Engineer: A tryptophan sits on one strand of this site on SufR, a cyanobacterial regulator of iron-sulfur cluster biosynthesis. How does our nanobody meet it?

Target: MESTTGIVASSTTKEEILRYLVRRAGATAQEIAGDFEISAQAVRRHLKDLEEEGLVQFQMVRGGMGRPQHTYELTARGRSRLPAGYDRLAVGLLGSLLGTLPPEQAEQVLHKHWQDKGEAYARLLGAAPLGDRLARLAGLRREEGYVVAWQMGADGAGLYTEFNCAIARVAESFPGVCGHELTMFGAALPDCEVTRTHWTMGGDPRCGYRMVPR

Starting nanobody: QVQLVESGGGVVQPGRSLRLSCAASGSTSSIIMMGWYRQAPGKQRELVASIVTADGYTNYADSVKGRFTISRDNSKNTMYLQMNSLKPEDTAVYYCYAYTLEVLDDEWVLANDYWGQGTQVTVSS

Structure prediction before any mutation:
């Protein structure tokens, strides 16, 4: 039996409805209410909000008896919006690798993965001036779901921050993973020295980098 | 140091609009991103919208996409949040936010968060 006590983030009723709909080909408000501690009226209100947000849609399904019913299902956007269990999966898989492989081999696998990812970015960025490459890198990372801010300094160096460090949960269990993201950015900008900037006093989960042309 | 002053909050009926402003002063050249956060009673402060200085990229919370628009007037160091089609769920204190990076010497970068005092937005009939 899995416990969520150690990771207490309030799940909204809307998020629970989205999870319910993942497991079903569709559901009426009444069916959803049957599994929740709220009324069908409250479920309908949440479904209306989710529909207005573009996360669910409905269709009219004719039963053999009575009036048609709204059957709700996730949109593609709704599926992508679900709270991810992927960080737990990633932590579990990484734990299995670290527990199975000698530490030296596990490190080689991690290094190769991040190095390869960085080299792929480098090919996409090309040989343009650093500012143009950072703009494009920010775009690529944003497509992967990162919230990115960056700026060119007067000295020609780049300052780059990702605000939702996607590996933060992984890093809590496996701190060495943070070093590999630095490796990735170094490989993406092979003509730069890339260093991790220090966080604000008292620690900050955001990931910052300074990128200095050689 | 950066100072942030918000304005434009108030009480409005559902479906109406408000425009928030945030004037930044001080070491504003160090600002790499500005944004708006909001906090409703009993809830955590959440990001509403942000705008990046270098490329103007905007990001929005899903709950406000299509209704809210963040923008910036570079000549005035002022950020705006246009809030259309307001709902009771948008009721909160709205805080202006700035993220800064300063290079202190060749090897040290200082990151700071600056917050305004907040402005109340209340959406009720």

Analyst: Numbering each chain sequentially, that is target W150, which binder CDR2 covers. CDR1 lies alongside, and CDR3 reaches target L159, T161 and R206. Every structure and binding effect here is computed rather than measured.

Engineer: What does L104→A/A111→G do? In binder CDR3, L104 has no lasting contact and A111 grazes target H198.

Analyst: The mutant ranks worse. G111 brushes target H198 and T200, and binder Y99 loses its hydrogen bond to target T161. Glycine may loosen the loop, but the replacements aren't separated.

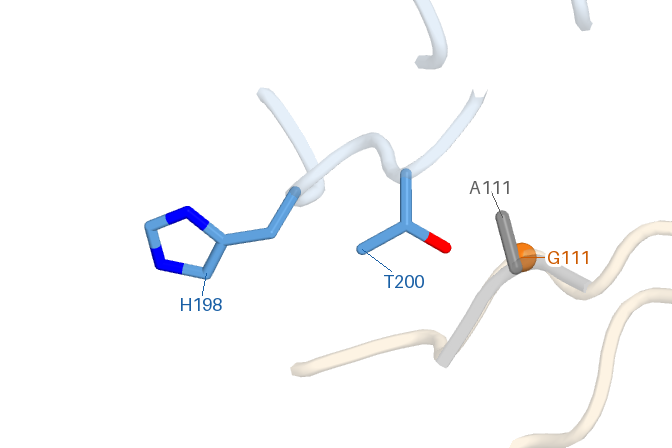
A111→G near target H198 and T200, with the old side chain gray, the new one orange and target residues blue. These views use one predicted model apiece and draw its polar contacts as dashes; the text goes by what most predictions agree on, which may be fewer bonds.

Engineer: And N112→L, at a CDR3 residue with no steady partner?

Analyst: It is computed to be favorable and becomes the running best. L112 has no steady partner either, though binder I32 gains contact with target W150. Any benefit seems indirect.

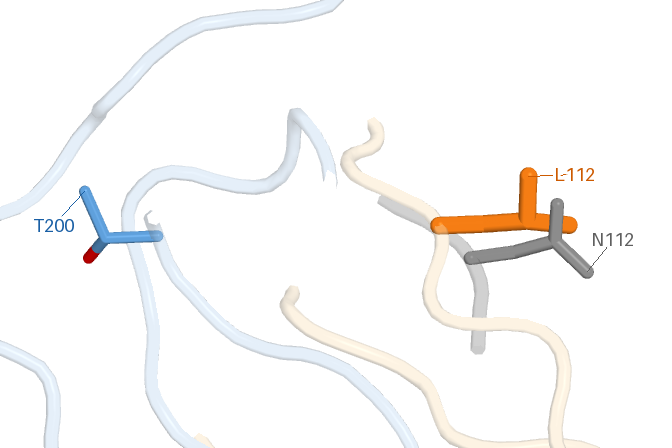
N112→L with target T200.

Engineer: How about S29→L/Y97→A? Binder S29 grazes target Q151, and Y97 hydrogen-bonds to target R206.

Analyst: The modelled interaction gets much weaker. L29 still only grazes, A97 loses the bond, and the binder shifts, breaking Y99's bond to target T161. Removing the tyrosine is the likelier cause, though it isn't isolated.

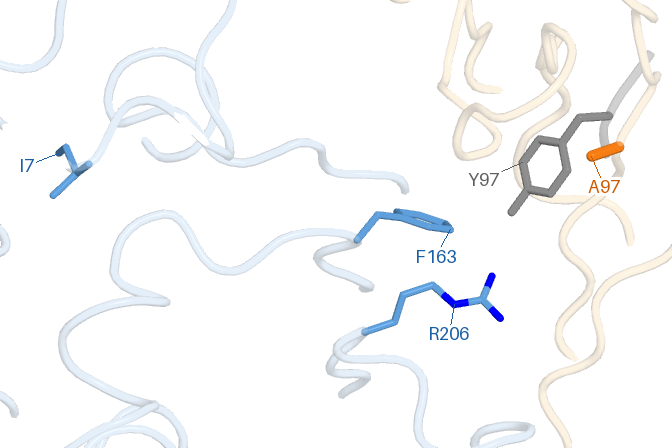
Y97→A with target F163 and R206.

Engineer: Binder V109, in CDR3, rests against target T197. What about V109→L?

Analyst: The calculation disfavors it. Leucine keeps T197 and also reaches target R210, so the contacts alone don't explain the result.

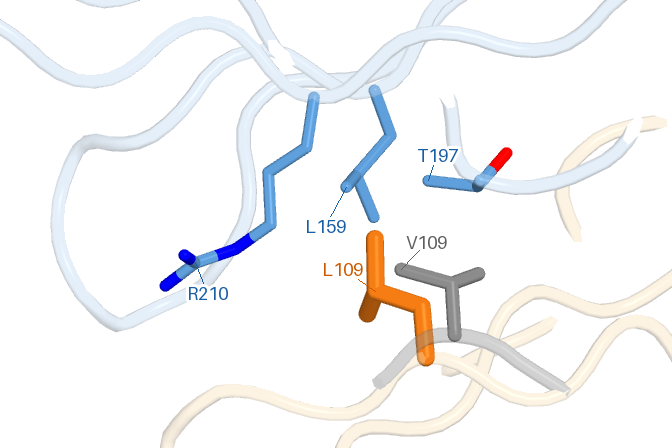
V109→L with target L159, T197 and R210.

Engineer: Binder Y99 hydrogen-bonds to target T161 and H198 and lies against T161, F163 and R206. What happens with Y99→F?

Analyst: That is expected to reduce affinity. The ring keeps its packing, but the hydrogen bonds go, suggesting that the hydroxyl matters.

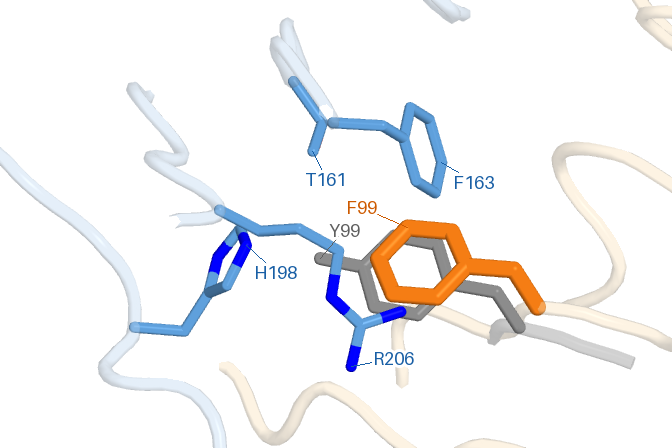
Y99→F with target T161, F163, H198 and R206.

Engineer: Take I32→F/L101→K. In CDR1, I32 touches target A149, W150 and Q151, while CDR3's L101 touches target L159.

Analyst: It ranks far worse, with no reliable placement of the binder. The ring may be too bulky, or lysine's charge may be unwelcome beside a leucine.

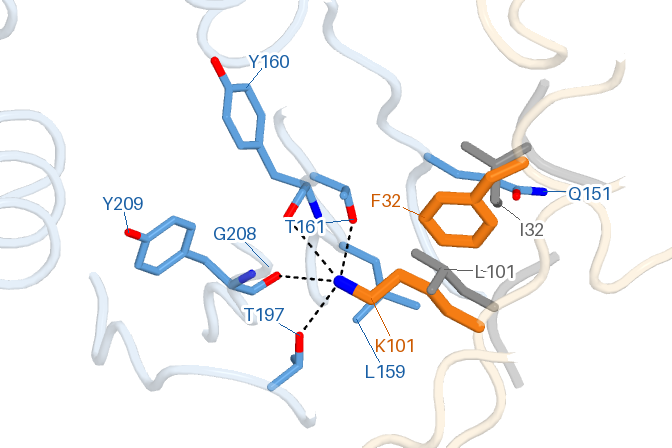
I32→F/L101→K with target Q151, L159, T161 and T197.

Engineer: In CDR2, V52 contacts target A149, and D55 pairs with target R142 while hydrogen-bonding to and touching W150. What of V52→W/D55→R?

Analyst: It is computed to be highly unfavorable, and the binding geometry is uncertain. Arginine could repel R142, and tryptophan could crowd A149.

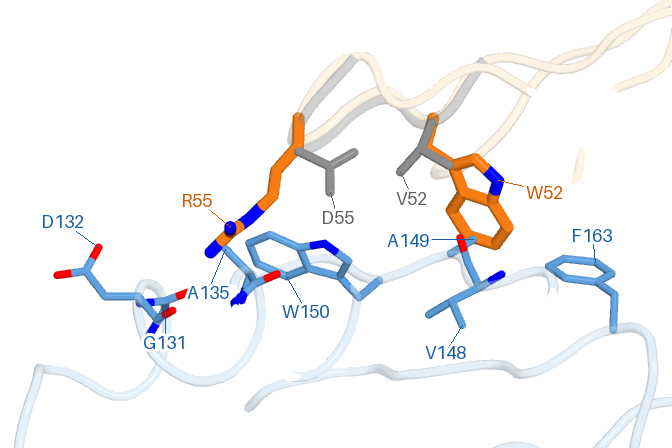
V52→W/D55→R laid onto the earlier design's pose, with target V148, A149 and W150.

Engineer: And Y57→L/D113→V? Binder Y57 leans on target R142, and D113 forms a salt bridge with target R206.

Analyst: The calculation strongly disfavors it and finds no dependable pose. Valine cannot pair with arginine, which is a plausible but unproven cause.

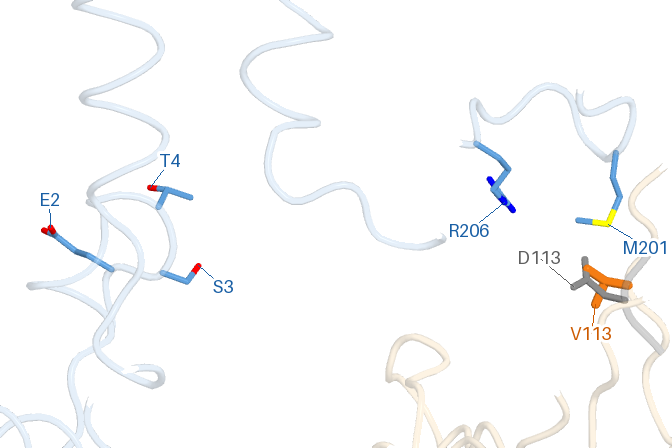
D113→V with target M201 and R206.

Engineer: What about I32→L/L101→M? Binder I32 meets target A149 through Q151, and L101 meets target L159.

Analyst: This is expected to enhance affinity and becomes the running best, carrying L112 along. In a shifted pose, L32 adds target L159, and M101 adds target T197 and H198. Binder T53 now hydrogen-bonds to target Q151, which binder A54 also touches. Flexible, nonpolar chains seem to fit these strands, though neither replacement can take sole credit.

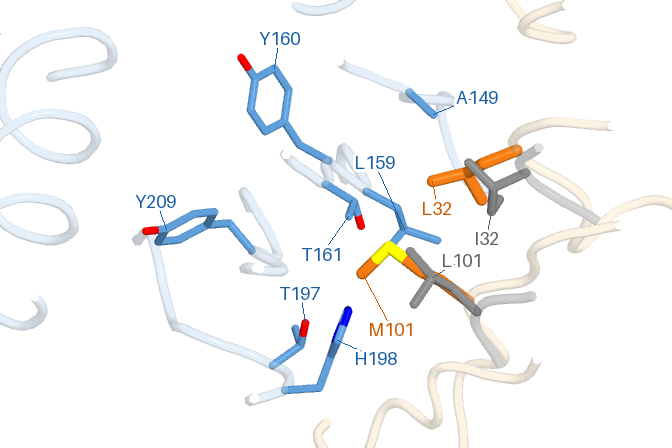
I32→L/L101→M with target A149, L159, T197 and H198.

Engineer: Binder Y57 still leans on target R142. How does Y57→V fare?

Analyst: It ranks about the same, so the running best stays. Valine also touches R142, while target Q151 trades its bond with binder T53 for one with S29's backbone. The ring appears dispensable.

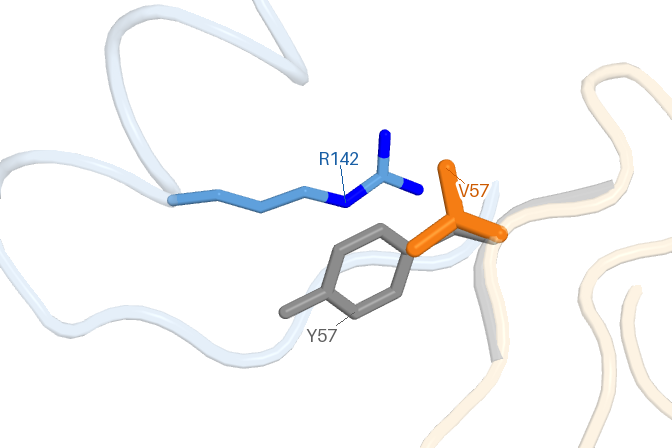
Y57→V with target R142, the old binder laid onto the new pose.

Engineer: And Y57→W, a larger ring against that arginine?

Analyst: The modelled interaction is essentially unchanged, and tyrosine stays. Tryptophan adds target V147, but the pose moves and binder M101 leaves target H198, among other changes. Gains and losses may cancel.

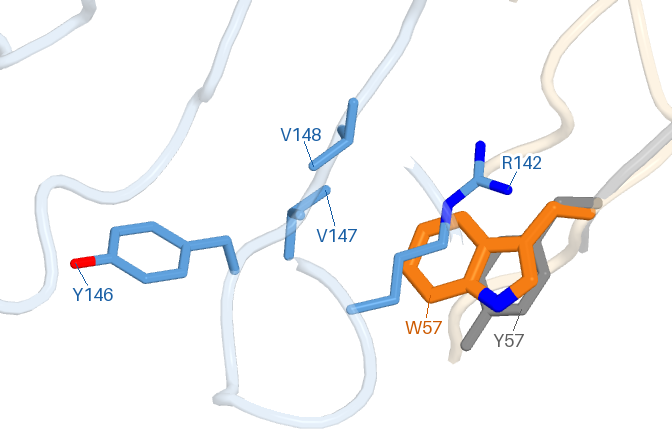
Y57→W with target R142 and V147.

Engineer: Consider A54→L/Y99→A. Binder A54 touches target W150 and Q151, and Y99 sits among target T161, F163, H198 and R206.

Analyst: The mutant ranks far worse. L54 keeps only W150, A99 loses the hydrogen bonds, and the shifted binder pulls L32 off target A149, W150 and L159. Losing the tyrosine probably contributes, and leucine may crowd CDR2.

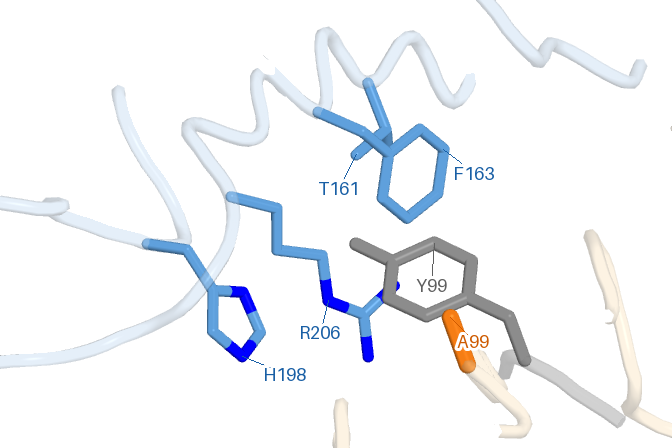
Y99→A with target T161, F163, H198 and R206.

Engineer: What about D55→N/Y57→V? Both binder residues contact target R142, and D55 also bonds to target W150.

Analyst: A large drop in affinity is predicted. The pose shifts, and V57 still reaches R142, but N55 loses the salt bridge and hydrogen bond, merely brushing W150. Since Y57→V alone is neutral, the missing carboxylate is the likely cause.

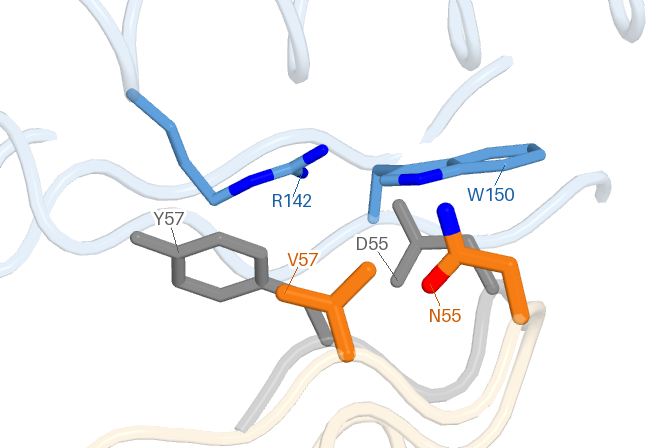
D55→N/Y57→V with target R142 and W150, the old binder laid onto the new pose.

Engineer: And V109→A/D113→V, where V109 touches target T197 and D113 pairs with target R206?

Analyst: The modelled interaction gets far weaker. The binder moves, and A109 keeps T197 and gains a backbone bond to target H198, but V113 has no partner. Both mutants lacking D113 fare badly, which points to its salt bridge without isolating it.

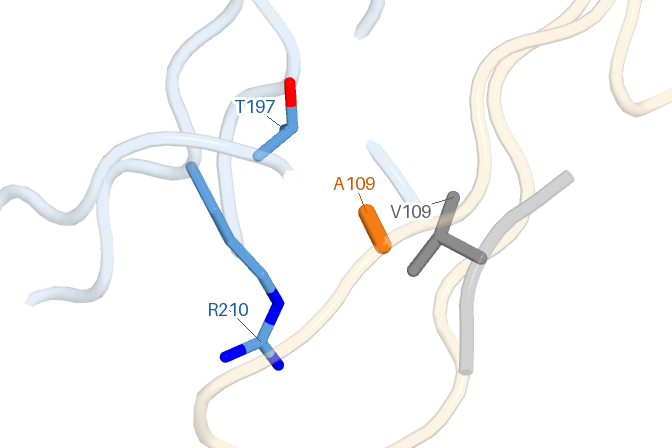
V109→A with target T197 and R210.

Engineer: How about Y99→D/E107→G? Binder Y99 bonds to target T161 and H198, while E107 skims target R210.

Analyst: It is strongly disfavored by the calculation. G107 still skims R210. D99 touches target F163 and forms a salt bridge with R206, but loses the tyrosine's hydrogen bonds. The new charge pair apparently cannot offset the losses.

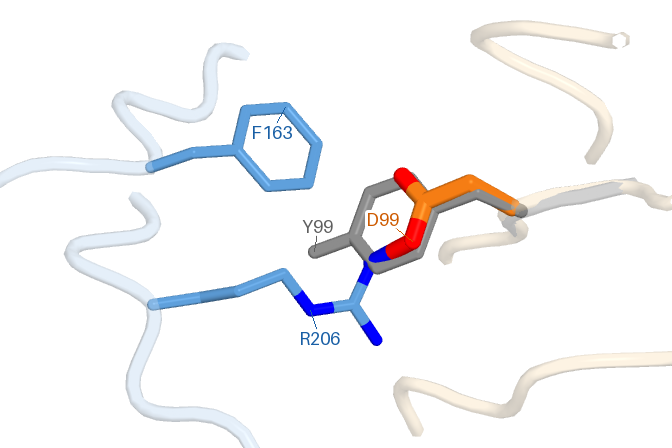
Y99→D with target F163 and R206, the old binder laid onto the new pose.

Engineer: What does Y99→Q do to that same hydrogen-bonding, packing position?

Analyst: It ranks far worse, and no trustworthy pose emerges. Glutamine can hydrogen-bond, so the site probably needs tyrosine's ring and reach as well.

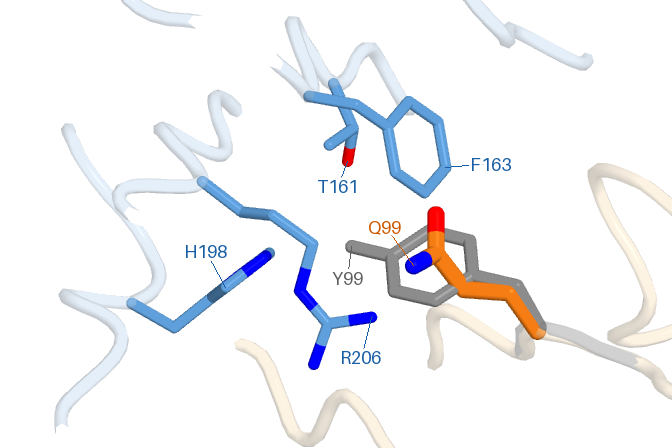
Y99→Q laid onto the earlier design's pose, with target T161, F163, H198 and R206.

Engineer: And L32→Y/Y57→H? Binder L32 contacts target A149, W150, Q151 and L159, and Y57 contacts target R142.

Analyst: This is computed to be very unfavorable. The pose shifts, with H57 keeping R142 but Y32 losing A149 and W150. Position 57 tolerates other replacements, so I suspect the ring at 32.

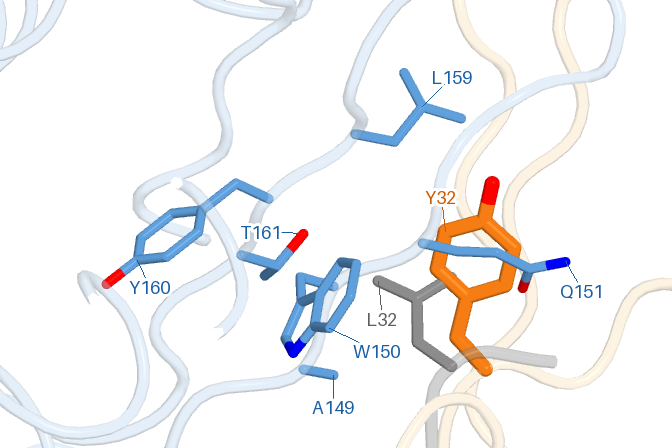
L32→Y with target A149, W150, Q151 and L159.

Engineer: Which design comes out best overall?

Analyst: The one carrying I32→L/L101→M/N112→L. It ranks far better than the start, and its predicted interface is confident.

Final nanobody: QVQLVESGGGVVQPGRSLRLSCAASGSTSSILMMGWYRQAPGKQRELVASIVTADGYTNYADSVKGRFTISRDNSKNTMYLQMNSLKPEDTAVYYCYAYTMEVLDDEWVLALDYWGQGTQVTVSS

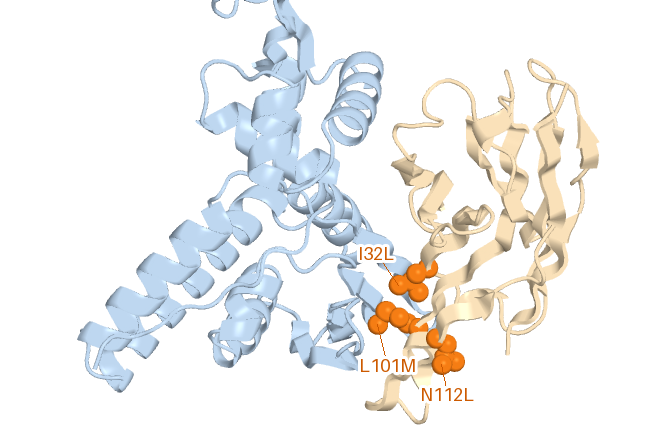
The whole final complex, with the target pale blue, the binder pale orange and the side chains that differ from the start as orange spheres.

Engineer: So what does this target want from a binder?

Analyst: The predictions favor tyrosine at binder 99, with its ring against target F163 and R206 and its hydroxyl bonding to T161 and H198. They favor aspartate at 55 for target R142 and W150. Less directly, they support binder D113 and Y97 facing target R206.

Across the strands, they prefer nonpolar, nonaromatic side chains, with leucine at binder 32 and methionine at 101 as a pair, and valine at 109. Leucine at 112 is favored without steady contact, and 57 accepts valine, tyrosine or tryptophan. They argue against replacing Y99 or removing the acids that face the target's arginines and, more tentatively, against rings at 32 or 52 and a positive charge at 101.